The target was the DNA starvation/stationary phase protection protein from Marispirochaeta.

Target sequence: MTKIEKMAQLVADLNVLNTKFHNLHWNVTGPNFQQLHLLTEASYNDFLEKYDELTERMKMLGKLPPASVKKYLELTKVQELADKEYSAVEVLKNVLEAYKFLKEEFTELRSLADAEGDFVTLALAEGYIGEFDKQIWFVSSMQR

Starting nanobody, numbered sequentially along the chain: EVQLVESGGGLVQAGGSLRLSCVASGITIGNYLMAWYRQPPGNERDWVATIYRSGTAYADSVKGRFTVSRDNAKNTLYLQMNSLEPEDTATYYCWDWKKAIWGQGTLVTVSS

Every structure and outcome here was computed rather than measured, with effects judged by comparing predicted interfaces.

The first candidate changed the binder's R to S at position 53, in CDR2, and W to F at position 95, in CDR3. R53 had hydrogen-bonded to the target's N45, and W95 had rested against its F138. Predicted binding deteriorated sharply versus the starting design, which remained the working design. No reliable placement emerged, so new contacts could not be read. Both side chains were shorter and may have fallen short of their partners.

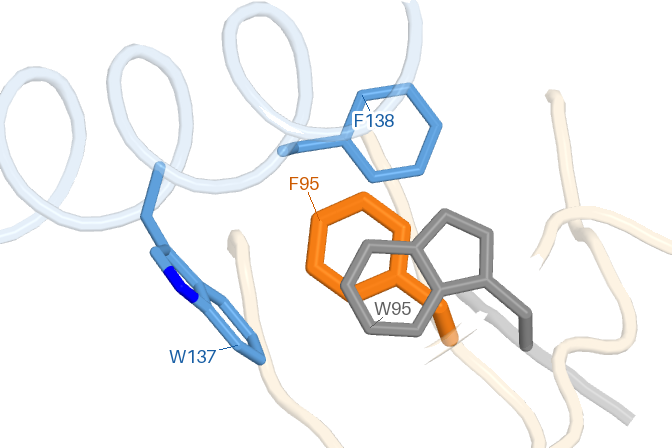
W to F at position 95 near the target's W137 and F138, with the old side chain gray, the new one orange and target residues blue. The close-ups each come from a single predicted structure, whose polar contacts are dashed; the text follows the consensus of the predictions, so the two can differ.

Next came W to K at position 97 and K to Q at position 99, both in CDR3. W97 had lain across the target's L39, A42, S43, D46 and Q135, hydrogen-bonding to Q135. K99 had formed a salt bridge with the target's E131 and a backbone hydrogen bond with its K134. As for this pair, the binder ended up binding far worse in the prediction, with no dependable pose. Lysine probably could not replace the broad indole ring, and glutamine lacked the charge for a salt bridge.

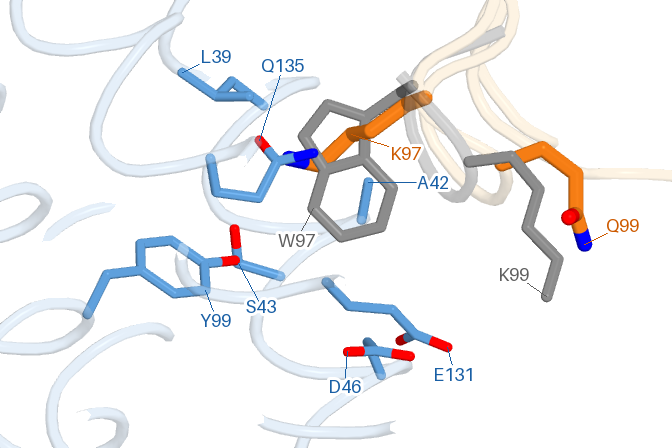
W to K at position 97 and K to Q at position 99, overlaid on the earlier pose, with target residues including D46, E131 and Q135.

Another candidate paired S to G at position 54 with W to A at position 97. S54, in CDR2, had hydrogen-bonded to the target's E41, while W97 had bridged two helical stretches of the target. With these edits, the modelled association seemed to deteriorate badly, and the binder's position became uncertain. Losing the ring plausibly left a large gap, though the missing hydroxyl could also have mattered.

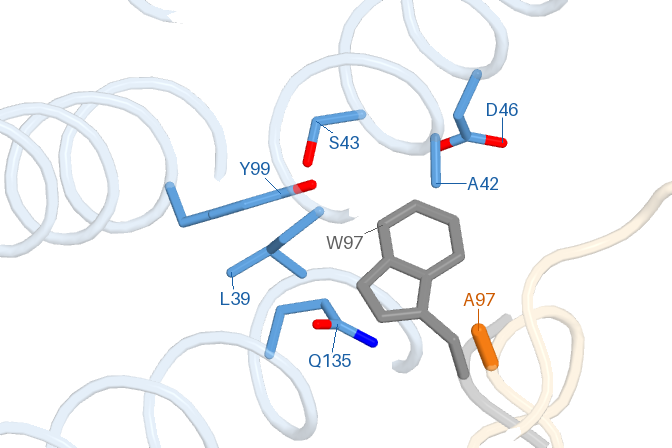
W to A at position 97, overlaid on the earlier pose, with target residues including L39, A42, D46 and Q135.

T to E at position 50 and Y to T at position 58 both fell in CDR2. T50 had sat against the target's L38, and Y58 had only grazed its Q34. The pair likely favored complex formation, by a large predicted margin, and was carried into the working design. E50 just brushed the target's Q35 and L38, and T58 made no lasting contact. The binder's S54 gained a backbone hydrogen bond to the target's E41, while its framework Y37 lost touch with the target's F138. These contacts did not explain so large a gain.

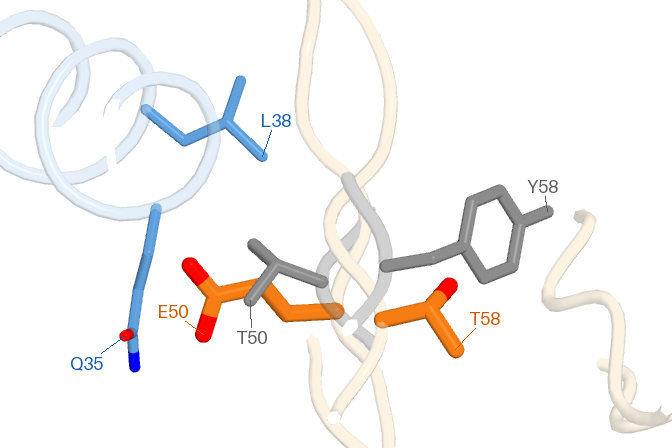
T to E at position 50 and Y to T at position 58, with the target's Q35 and L38.

It was S to G at position 54 and W to A at position 97 that were evaluated again, on the updated design. S54 now held the target's E41 through both backbone and side chain, and W97 still covered the same patch. The result was a far looser predicted binder than the working design, without a trustworthy pose. The CDR2 edits apparently could not offset the loss of these side chains.

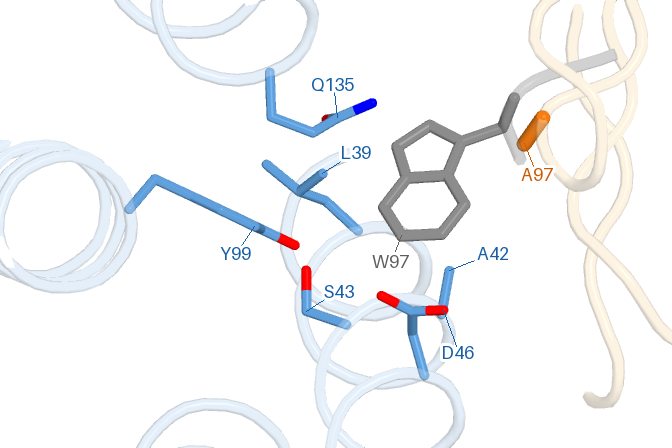
W to A at position 97, superimposed on the earlier pose, with target residues including A42, S43, D46 and Q135.

The following candidate made L to Y at position 33, in CDR1, and Y to Q at position 52, in CDR2. L33 had nestled against the target's L38 and A42. Y52 had covered the target's L38, E41 and A42 and hydrogen-bonded to its N45. Computed binding fell steeply versus the working design, and no clear arrangement emerged. Tyrosine may have crowded the leucine's spot, while glutamine could offer hydrogen bonds but no ring to lay along the helix.

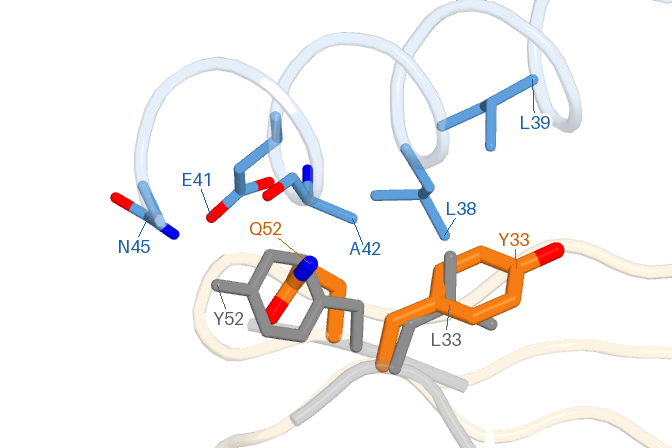
Y to Q at position 52 and L to Y at position 33, with the target's L38, L39, E41, A42 and N45.

Y to M at position 52 came with G to M at position 55, also in CDR2. Y52 had supplied both packing and a hydrogen bond, whereas G55 had scarcely reached the target's L38. As for the two methionines, the binder was predicted to end up binding much worse, and could not be placed with confidence. M52 retained hydrophobic bulk but had no hydroxyl for the target's N45, a possible cause. The share owed to M55 was unknown.

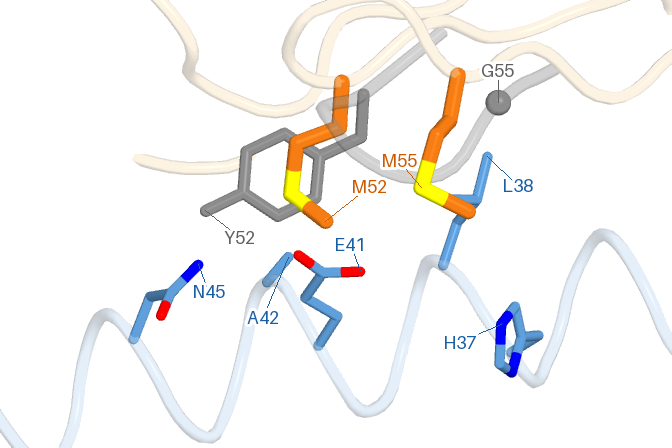
Y to M at position 52 and G to M at position 55, with the target's H37, L38, E41, A42 and N45.

Then came Y to A at position 52 and K to A at position 98. Y52 had lain along the target's helix from L38 to N45. K98, in CDR3, had formed salt bridges with the target's D46, E49 and E131, despite the target's like-charged K50 nearby. With both alanines, the predicted association seemed to weaken drastically, leaving no credible pose. Methyl groups could presumably replace neither the aromatic surface nor the charge pairing.

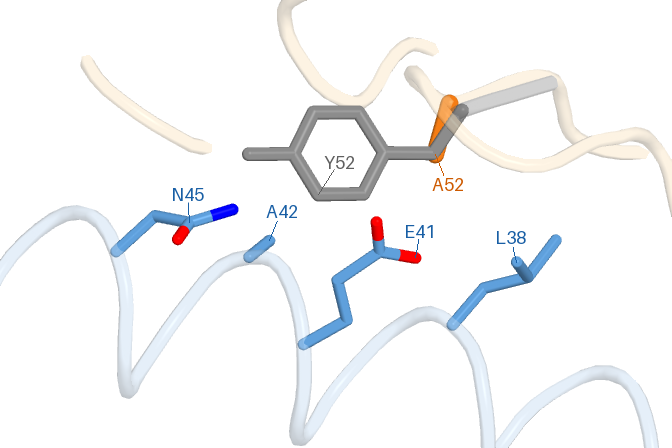
Y to A at position 52, with the target's L38, E41, A42 and N45.

The next candidate combined E to T at position 50 with K to R at position 98. E50 had skimmed the target's Q35 and L38, and K98 had faced the acidic cluster. The combination likely disfavored complex formation, heavily so in the prediction, and the pose was unresolved. Arginine kept the charge, so its broader tip may have fitted poorly, but the return to threonine could not be excluded as a cause.

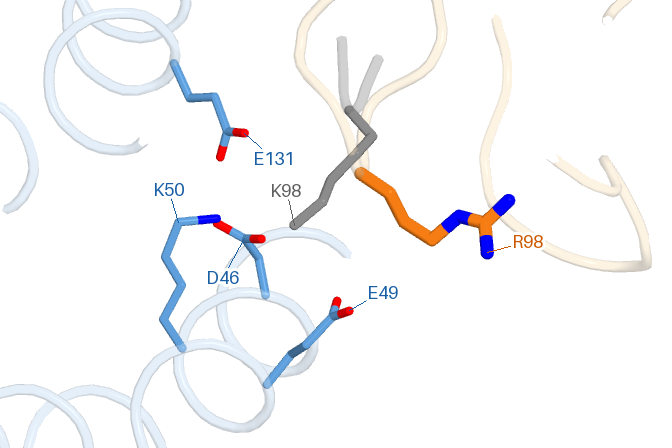
K to R at position 98, with the target's D46, E49, K50 and E131.

It was S to W at position 54 and K to Q at position 98 that came under evaluation next. S54 had hydrogen-bonded to the target's E41, and K98 had paired with the target's carboxylates. The resulting binder was expected to be far looser than the working design, and had no convincing placement. Neutral glutamine could not keep the salt bridges, and tryptophan may have been too bulky for the serine's site.

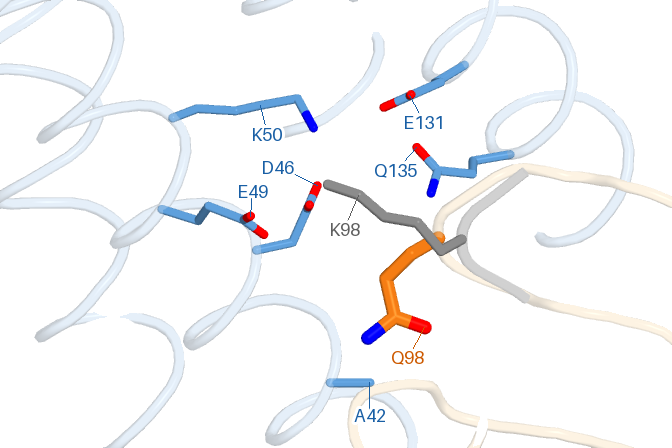
K to Q at position 98, with target residues including D46, E49, K50 and E131.

L to K at position 33 was tried with Y to G at position 52. Both original residues had pressed against the target's L38 and A42. Modelled binding dropped far below that of the working design, with no settled pose. The likely trouble was putting a charge against a nonpolar patch while stripping away the neighboring ring.

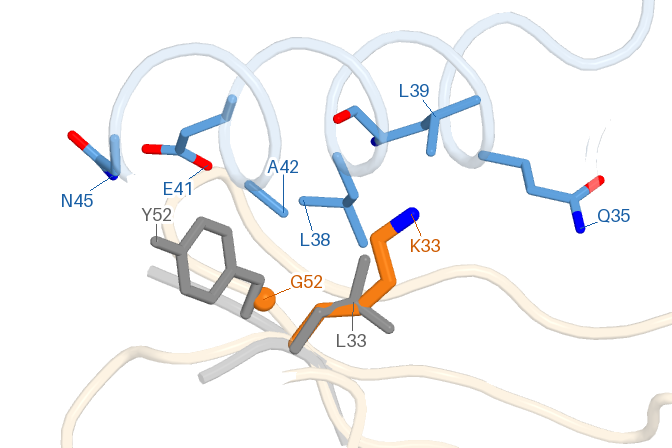
Y to G at position 52 and L to K at position 33, overlaid on the earlier pose, with target residues including L38, E41, A42 and N45.

Another candidate carried R to K at position 53 and A to M at position 100, in CDR3. R53 by now only brushed the target's E41 and N45, and A100 touched its K134. As for these edits, the binder ended up binding better in the prediction, and both joined the working design. K53 stayed as peripheral as the arginine, while M100 lay against the target's K134, Q135 and F138. The longer nonpolar side chain plausibly covered helix surface that alanine could not reach, although it was never tested alone.

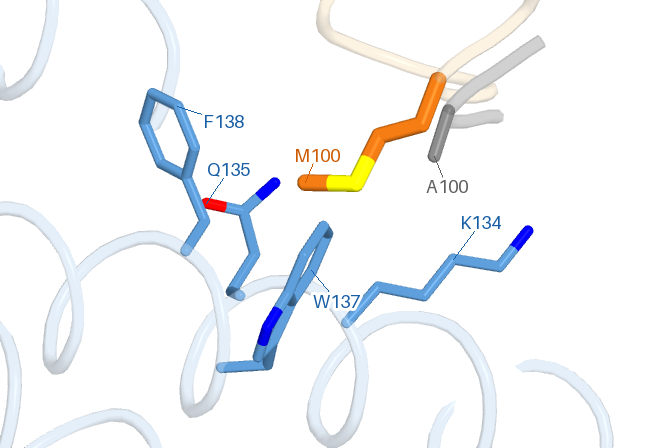
A to M at position 100, with the target's K134, Q135, W137 and F138.

Y to M at position 52 returned, this time with K to Y at position 98. Y52 had still been hydrogen-bonding to the target's N45, and K98 engaging its D46, E49 and E131. With this pair, the computed association seemed to deteriorate severely, and the binder could not be located reliably. Losing a hydrogen bond and the salt bridges together was a plausible explanation.

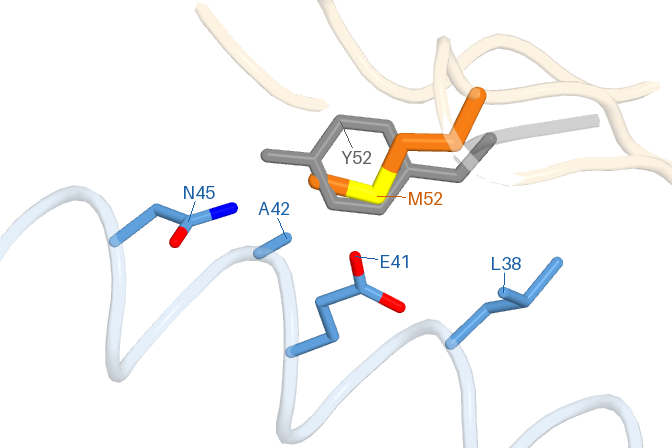
Y to M at position 52, with the target's L38, E41, A42 and N45.

A to S at position 57, in CDR2, accompanied W to N at position 97. A57 had tucked against the target's Q34 and Q35, and W97 had spanned its L39, A42, S43, D46 and Q135. The edits likely disfavored complex formation, with a large predicted loss and no firm pose. Asparagine could hydrogen-bond but, like lysine and alanine before it, lacked a wide flat face. That seemed a likelier cause than serine's added hydroxyl.

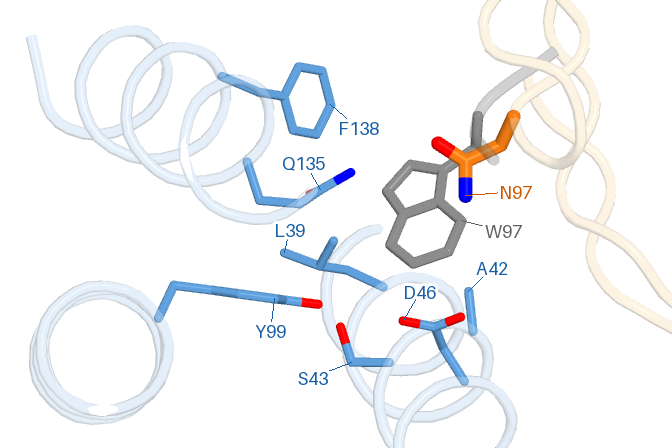
W to N at position 97, laid onto the earlier pose, with target residues including L39, A42, D46, Q135 and F138.

It was L to F at position 33 and K to R at position 98 that were evaluated next. L33 had fitted against the target's L38 and A42, and K98 beside its acidic residues. The outcome was a much looser predicted binder than the working design, with its orientation in doubt. Both edits preserved chemical character while adding bulk, hinting that shape mattered at one or both sites.

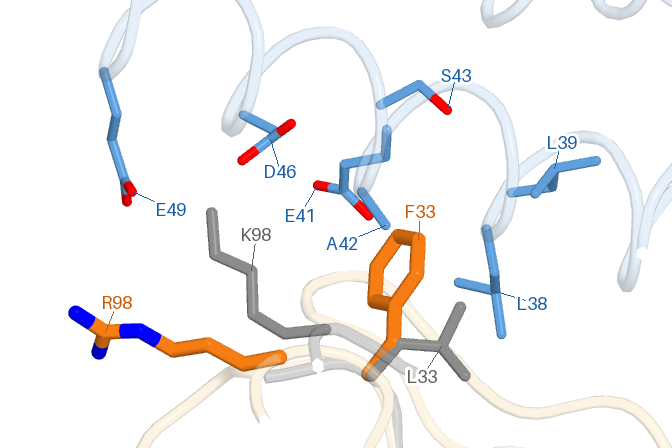
L to F at position 33 and K to R at position 98, overlaid on the earlier pose, with target residues including L38, A42, D46 and E49.

A further candidate made L to V at position 33 and G to V at position 55. L33 had contacted the target's L38 and A42, while G55 had hardly met L38. Predicted binding declined greatly versus the working design, and no dependable pose was found. Valine may have been too short at 33, or its branching close to the backbone may have strained the loop at 55.

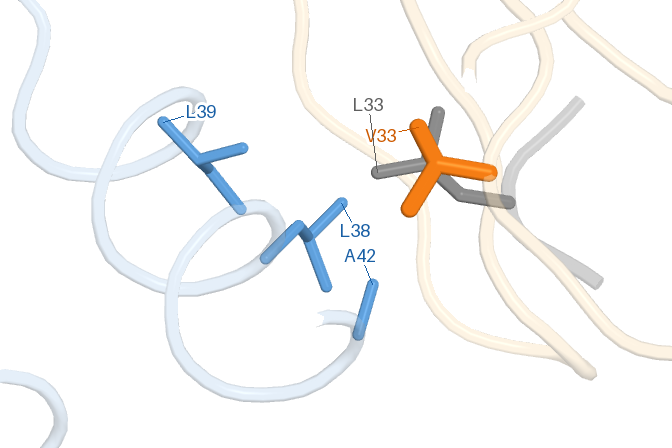
L to V at position 33, with the target's L38, L39 and A42.

E to T at position 50 was then paired with G to E at position 55. E50 had by now settled against the target's L38, which G55 only grazed. As for this combination, the binder was predicted to end up binding better, and it became the working design. T50 and E55 both rested on L38, although E55 sat near the target's like-charged E41. The binder's L33 gained contact with the target's L39, its W47 reached the target's N32, and its Y37 hydrogen-bonded to the target's Q35. Meanwhile Y52 left L38, and S54 lost its hydrogen bonds to E41. The added packing may have outweighed those costs. Threonine's place in this candidate also cast more suspicion on R98 in their earlier pairing.

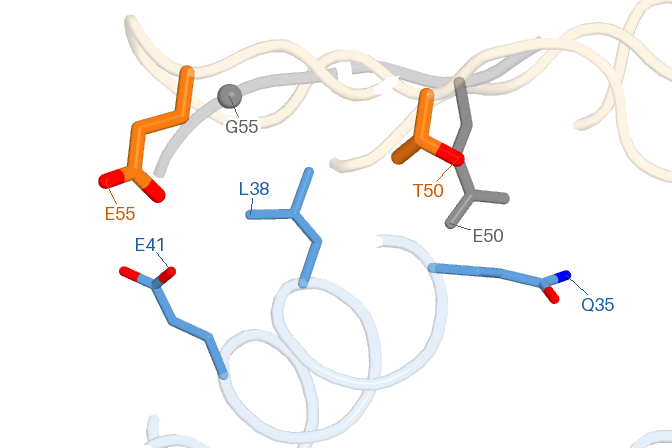
G to E at position 55 and E to T at position 50, with the target's Q35, L38 and E41.

That design was the best overall, with a confidently modelled interface and far better predicted binding than the start. It carried R to K at position 53, G to E at position 55, Y to T at position 58 and A to M at position 100, with position 50 back at threonine.

Final sequence: EVQLVESGGGLVQAGGSLRLSCVASGITIGNYLMAWYRQPPGNERDWVATIYKSETATADSVKGRFTVSRDNAKNTLYLQMNSLEPEDTATYYCWDWKKMIWGQGTLVTVSS

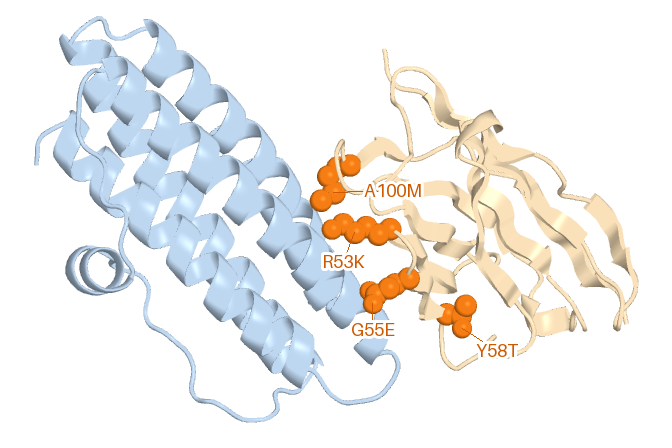
The final complex, with the target pale blue, the binder pale orange and side chains that differ from the start as orange spheres.

The predictions favored a binder that covered the target's helical surface around L38, L39 and A42 and reached across to K134, Q135 and F138. On the binder, that meant a medium-sized aliphatic leucine at 33, a tyrosine at 52 for packing and a hydrogen bond to the target's N45, a broad tryptophan at 97, and a lysine at 98 facing the target's D46. The binder's W95 and longer, nonpolar M100 covered the target's F138, while T50 and E55 flanked its L38. The binder's Y37, W47, A57 and D60 held the edge formed by the target's N32, Q34 and Q35.

The predictions argued against replacing the binder's L33, Y52, W97 or K98, since every candidate that did so fared far worse, even with similar chemistry. Because edits always came in pairs, those preferences remained inferences. The favored changes were at lightly engaged positions, 50, 53, 55, 58 and 100, and left the central side chains in place.